# An antibody Fv against acylphosphatase

The target was acylphosphatase: MSLLDKLVRIAVSIIIIDLQYTRLTALEHSLAGWVMNTSHKTVVGQLQGKKASVRLMKKWLKETGSPKSRIDRCKFSNEKTISSLEFSTFTIRK

The starting design, numbered sequentially along each chain, was: VH: DVQLQESGPSLVKPSQTLSLTCSVTGDSVSSGNWSWIRKFPGNRLEYMGYVDLSGGAEYNPSLKSRISITRDTSKNQYYLDLNSVTTEDTATYYCANLPLKYWGQGTLVTVSA VL: DIVLTQSPATLSVTPGNSVSLSCRASQSVNKLLHWYQQKSHESPRLLIKYASELVSGIPSRFSGSGSGTDFTLSINSVETEDFGMYFCQQVNTEHLTFGGGTKLEIK

Computed backbone of the complex, before any changes:
């Protein structure tokens, strides 16, 4: 496995976003993981996949959902290189 | 970029299994989610299901009892098997990625005695 | 299942004029609706994703709008290569469904 194919995982917290839109976009980038609503109308989750795919998804999350505002709508934490995916697909959790 | 191509028989008899292959180039079958769609005479499109990153599958409930979608990562192919076909299964069959951005050219399958 | 009703079934237009195609969902799909073009003997081509996002490589004369249950595909100044079938598709559920299509034909 080359360095270009390194797998990473990262946690996300998103102020406002549609869960299905997020899931479909994650699938488009071949990412595994999950997202869910919190009791505070925010979305939390985890992204796993190739480092390049995670970067594209992070860019999308920062730029999508509010075309008129530059306020940060998401936070990323706990980025870590992993040896294998921990999820088989990308799901919406309850 | 990513290219998909369907192959398989163009004629299948009623009660037989319709089996199609999708060959994928420009991406790995193991790295994506891959689907089958069909278009009936009269231009009605029906989503059939997909195979996921783990090789598991999700199916349209109307087909669930007779459909199977599988893959072979060593050949970079995925497959459609539709059991117990009738003349109502006559359609053009397409393979496509999920979210249906890249499509194959389609293959017409006629179910006729 | 979410039913998508497209209208009109057939739309005749002279090249150079503008048109709007309608897709109505039986229940809200938020902005989770795509538009496809399919010309004779070709596979479907994704034009618009998520109601209004133009796909890279699609001419800017195509645009999409709507949210909830009512969606519109607009083609500004129709060109001869635009004639064919247009389908909407909802992606709000895992059981993706398509509309019945609108045929765009020369007047």

All structures and outcomes here were computed, not measured.

## The heavy-chain CDR-H1 and CDR-H2 loops

Trial 1 combined heavy-chain tyrosine 50 to asparagine and leucine 53 to tyrosine. Tyr50 had grazed target Arg23, and Leu53 target Ser30, Leu31 and Ser88. With both substitutions, the complex was predicted to be far less stable. No reliable pose emerged, and neither substitution could be blamed individually.

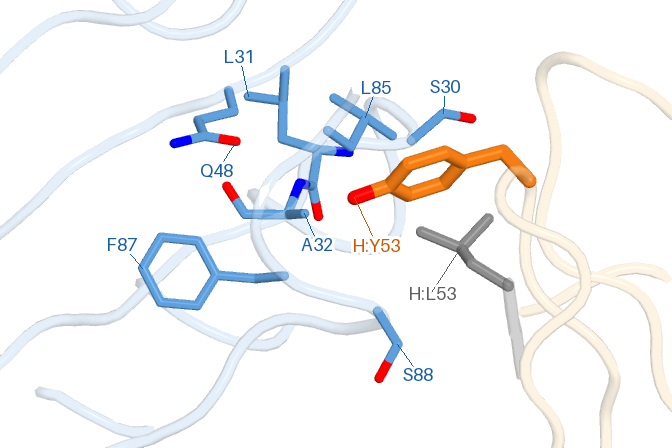
Heavy-chain leucine 53 to tyrosine near target Ser30, Leu31 and Ser88, with the old side chain gray, the new one orange and target residues blue. Throughout, dashed lines are the polar contacts of just the one model drawn; the discussion ignores those that don't recur across predictions.

Trial 2 changed heavy-chain serine 31 to methionine, where the backbone hydrogen-bonded to target Ser30. The variant was expected to bind about as well as the running best. Met31 kept that bond and packed against target Lys50, a gain perhaps offset by light-chain Glu94 losing its packing on target Arg23.

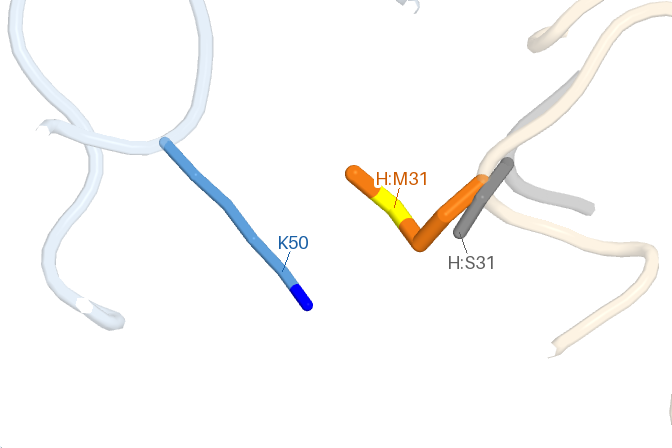
Heavy-chain serine 31 to methionine, beside target Lys50.

Trial 3 changed heavy-chain aspartate 52 to asparagine, at a residue that brushed target Thr89. The predicted binding outlook was positive, and this became the running best. Asn52 packed against Thr89, heavy-chain Asn33 gained a hydrogen bond to the target's Leu27 backbone, and heavy-chain Leu53 met target Leu31, although light-chain Glu94 stopped packing on target Arg23. A neutral amide was probably easier to bury here than a carboxylate.

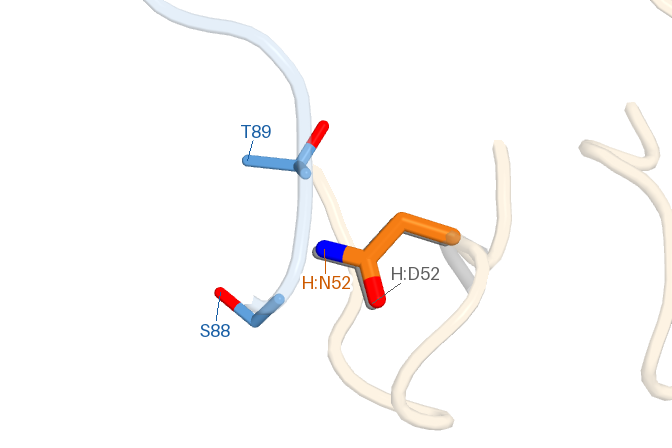
Heavy-chain aspartate 52 to asparagine, with target Ser88 and Thr89.

## The target helix and its far end

Trial 4 changed light-chain tyrosine 50 to tryptophan, where the ring lay against target Tyr21 and Leu24. The modelled complex became less stable. Trp50 kept that packing, but light-chain Glu53 lost its hydrogen bond to Tyr21. The larger ring may have disturbed its neighbour, at a cost that new heavy-chain contacts with target Ser88 and Thr89 did not repay.

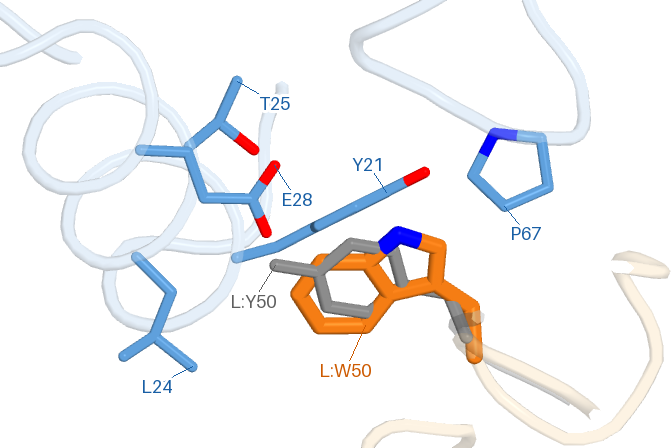
Light-chain tyrosine 50 to tryptophan, with target Tyr21, Leu24 and Glu28.

Trial 5 paired heavy-chain leucine 98 to histidine with light-chain tyrosine 50 to leucine. Leu98 had rested on target Leu27, and Tyr50 on target Tyr21 and Leu24. The variant was predicted to be far less able to bind. It had no dependable pose; placing a polar ring by Leu27, removing the tyrosine ring, or both could have spoiled the hydrophobic packing.

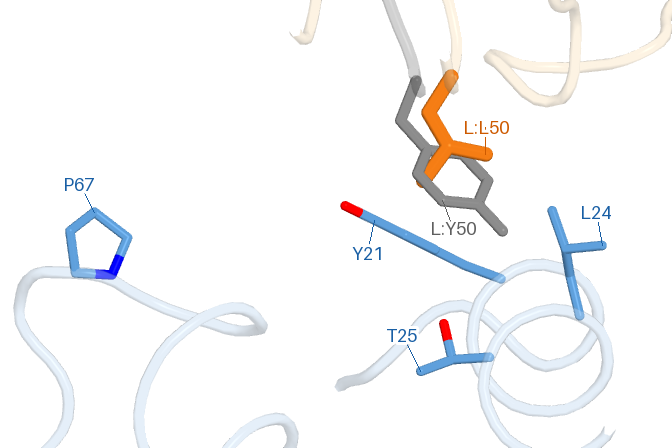
Light-chain tyrosine 50 to leucine, near target Tyr21 and Leu24.

Trial 6 changed heavy-chain asparagine 33 to tryptophan, replacing the hydrogen-bond partner of the target's Leu27 backbone. The computed binding outlook was strongly negative. No credible pose was found, possibly because the fused rings of tryptophan were too bulky for the site.

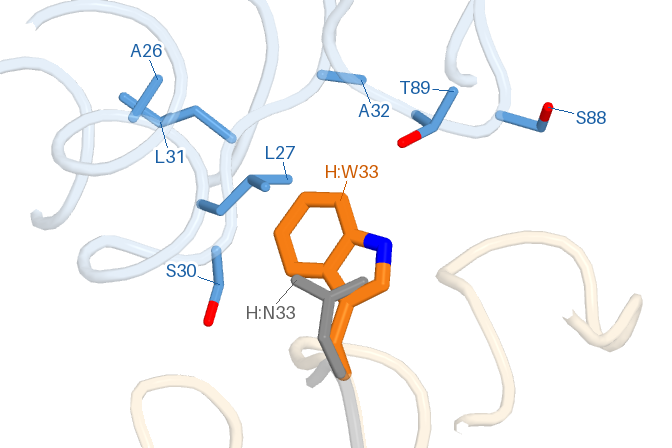
Heavy-chain asparagine 33 to tryptophan, among target Leu27, Ser30, Leu31 and Thr89.

Trial 7 changed heavy-chain glycine 32 to asparagine, where there had been only faint contact with target Ser30. The complex was predicted to be about as stable as before. Asn32 hydrogen-bonded to Ser30, while heavy-chain Tyr50 bonded to target Thr89 and heavy-chain Asn52 packed on target Ser88. These polar contacts may have done little more than replace bonds to water.

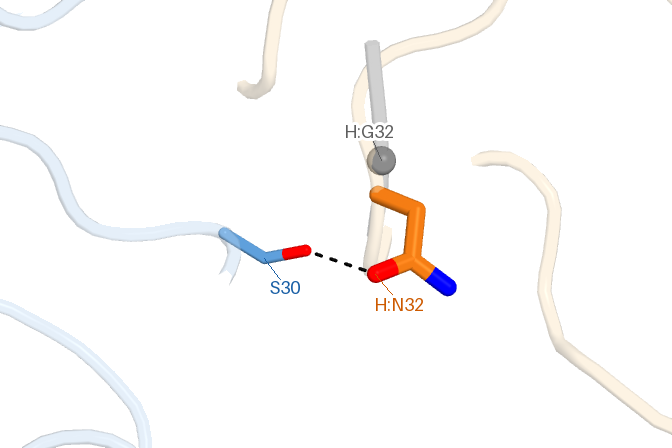
Heavy-chain glycine 32 to asparagine, beside target Ser30.

Trial 8 changed heavy-chain leucine 98 to phenylalanine, again at the residue resting on target Leu27. The variant was expected to bind better and became the running best. Phe98 spanned target Leu24, Leu27 and Glu28, suggesting that its broad ring covered the helix's hydrophobic face more completely.

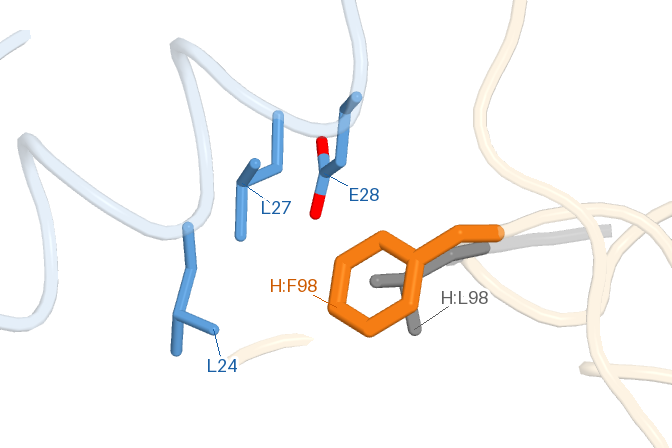
Heavy-chain leucine 98 to phenylalanine, against target Leu24, Leu27 and Glu28.

## The rim of the interface

Trial 9 changed light-chain asparagine 30 to leucine, at a residue then only skimming target Asp18. The predicted binding outlook was neutral. Leu30 stayed just as loosely engaged, so the position probably contributed little.

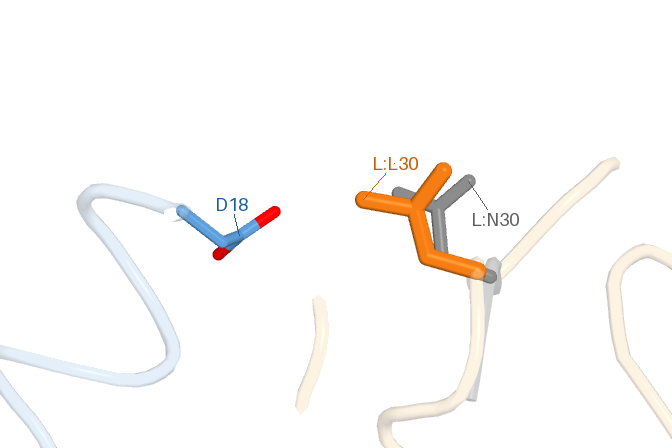
Light-chain asparagine 30 to leucine, near target Asp18.

Trial 10 changed heavy-chain glutamate 58 to tyrosine, where the acid had lightly touched target Thr89. The complex was computed to be less stable. Tyr58 found no lasting target contact, and heavy-chain Asn52 lost its packing on Thr89. The ring apparently unsettled a nearby contact without supplying its own.

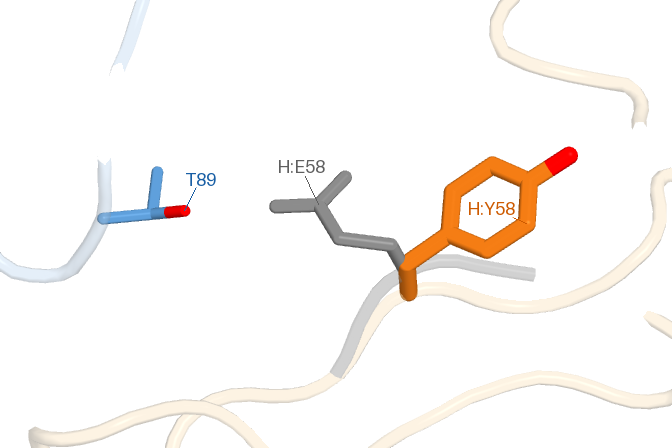
Heavy-chain glutamate 58 to tyrosine, near target Thr89.

## The surface from target Tyr21 to Thr89

Trial 11 combined heavy-chain asparagine 33 to isoleucine and phenylalanine 98 to valine. Asn33 had bonded to the target's Leu27 backbone, and Phe98 had covered target Leu24, Leu27 and Glu28. The variant was predicted to bind far less well. No trustworthy pose remained. Valine probably could not cover the same surface, and isoleucine could not form the side-chain hydrogen bond, but their effects were not separated.

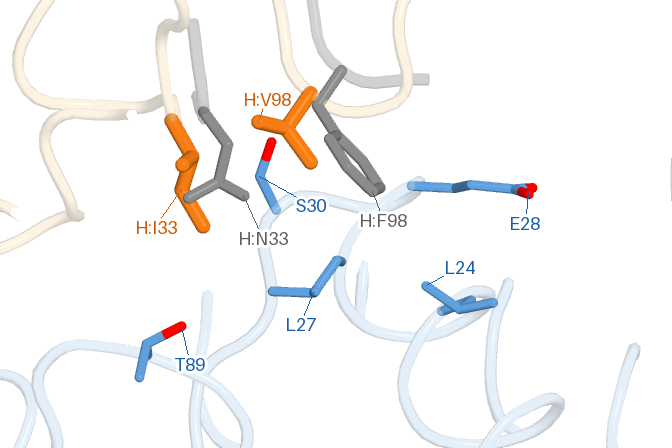
Heavy-chain phenylalanine 98 to valine and asparagine 33 to isoleucine, with target Leu24, Leu27, Glu28 and Ser30.

Trial 12 changed heavy-chain asparagine 33 to tyrosine, again replacing the partner of the target's Leu27 backbone. The modelled binding outlook was positive, making this the running best. Tyr33 packed against target Leu27, Ser30 and Thr89 and hydrogen-bonded to the Leu31 backbone. Heavy-chain Asn52 shifted from Thr89 to target Ser88, with which heavy-chain Leu53 formed a backbone-to-backbone bond. Heavy-chain contacts from Ser31 to target Lys50 and from Leu53 to target Ser30 lapsed. A single ring seemed to fit where tryptophan had not.

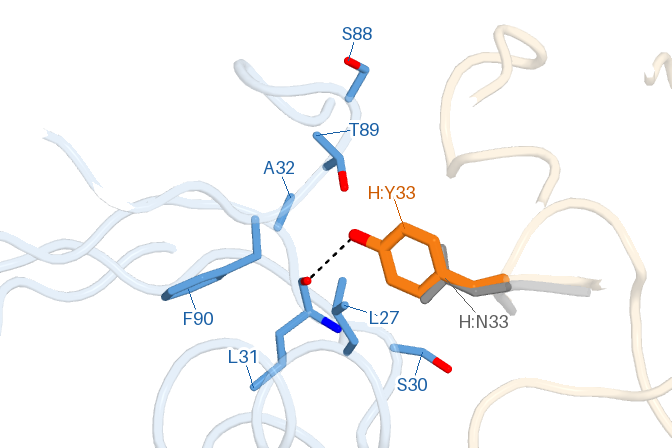
Heavy-chain asparagine 33 to tyrosine, among target Leu27, Ser30, Leu31 and Thr89.

Trial 13 paired heavy-chain proline 99 to glycine with light-chain glutamate 53 to glutamine. Pro99 had packed on target Glu28, while Glu53 by then only grazed target Tyr21. The predicted complex was more stable, and both substitutions entered the running best. Gly99 scarcely reached Glu28, and Gln53 hydrogen-bonded to Tyr21. That bond, a more flexible CDR-H3 or both may have helped.

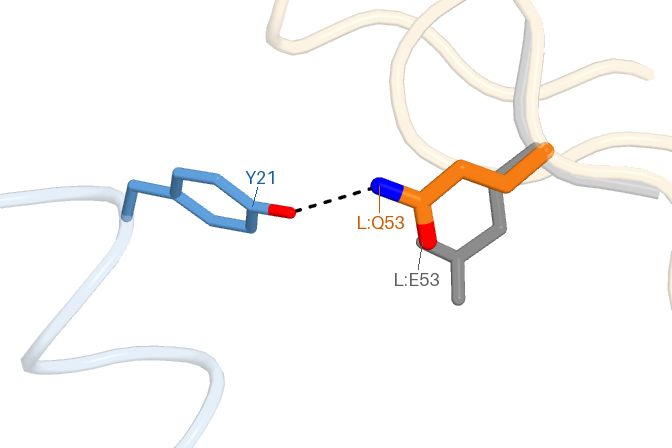
Light-chain glutamate 53 to glutamine, beside target Tyr21.

Trial 14 changed heavy-chain tyrosine 33 to phenylalanine. Tyr33 had packed on target Leu27, Ser30, Leu31 and Thr89 and bonded to the Leu31 backbone. The variant was expected to bind about equally well, and tyrosine stayed. Phe33 preserved the packing without the hydrogen bond, implying that the ring mattered more than the hydroxyl.

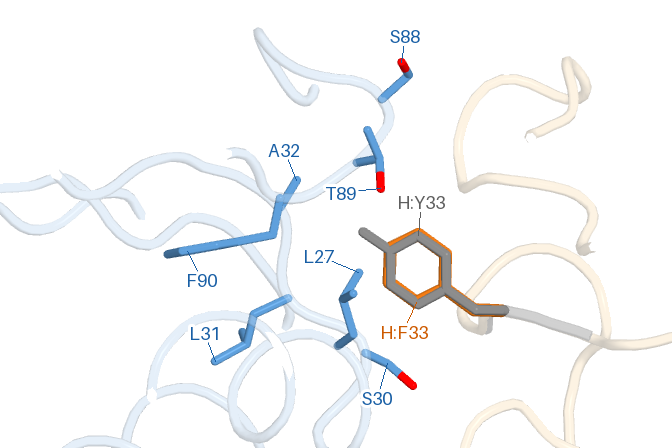
Heavy-chain tyrosine 33 to phenylalanine, among target Leu27, Ser30, Leu31 and Thr89.

Trial 15 combined heavy-chain tyrosine 33 to tryptophan and asparagine 52 to histidine. Tyr33 had occupied that same site, and Asn52 had lain against target Ser88. The predicted binding outlook was strongly negative. No convincing pose formed, consistent with tryptophan's effect in trial 6, though histidine may also have contributed.

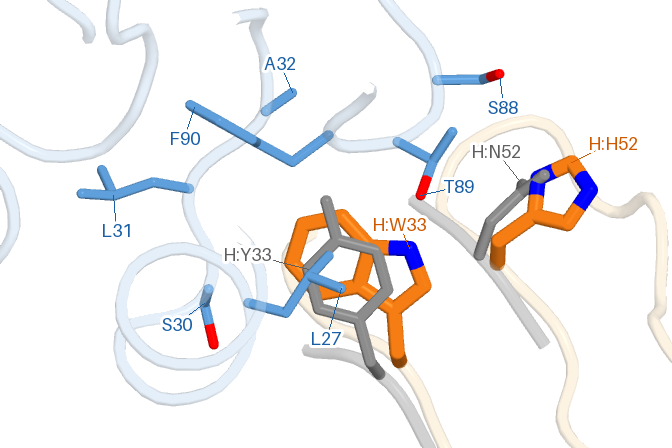
Heavy-chain tyrosine 33 to tryptophan and asparagine 52 to histidine, with target Leu27, Leu31, Ser88 and Thr89.

## The whole interface

The best design came from trial 13 and was predicted to bind far better than the start, with a confidently modelled interface. It carried heavy-chain Tyr33, Asn52, Phe98 and Gly99, and light-chain Gln53.

Its sequence was: VH: DVQLQESGPSLVKPSQTLSLTCSVTGDSVSSGYWSWIRKFPGNRLEYMGYVNLSGGAEYNPSLKSRISITRDTSKNQYYLDLNSVTTEDTATYYCANFGLKYWGQGTLVTVSA VL: DIVLTQSPATLSVTPGNSVSLSCRASQSVNKLLHWYQQKSHESPRLLIKYASQLVSGIPSRFSGSGSGTDFTLSINSVETEDFGMYFCQQVNTEHLTFGGGTKLEIK

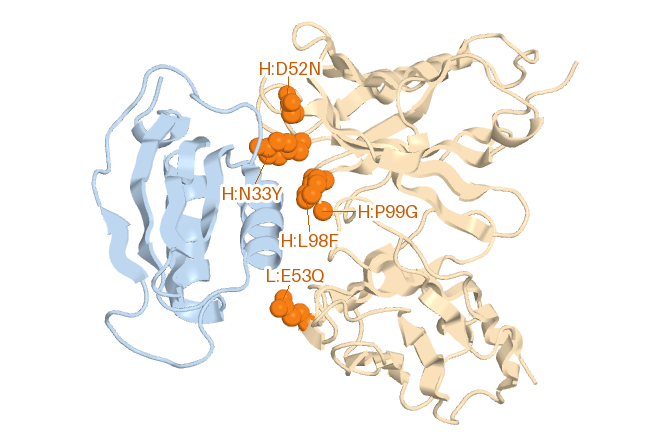
The final complex, with the target pale blue, the binder pale orange and side chains differing from the start as orange spheres.

The predictions favored single aromatic rings at the centre: phenylalanine at heavy-chain 98 over target Leu24, Leu27 and Glu28, tyrosine or phenylalanine at heavy-chain 33 between target Leu27 and Thr89, and tyrosine at light-chain 50 against target Tyr21 and Leu24. They preferred asparagine to aspartate at heavy-chain 52, and favored heavy-chain Gly99 with light-chain Gln53, tested only together.

Supporting contacts came from light-chain Lys49, salt-bridged to target Glu28, light-chain Leu32 and Val91 around target Gln20, and heavy-chain Tyr50, Leu53 and Ser54 along the target's Leu85 to Thr89 stretch.

The substitutions tried at heavy-chain 31 and 32 and light-chain 30 brought no predicted gain. The predictions argued against tryptophan at heavy-chain 33 or light-chain 50, tyrosine at heavy-chain 58 and, on the weaker evidence of paired substitutions, histidine or valine at heavy-chain 98.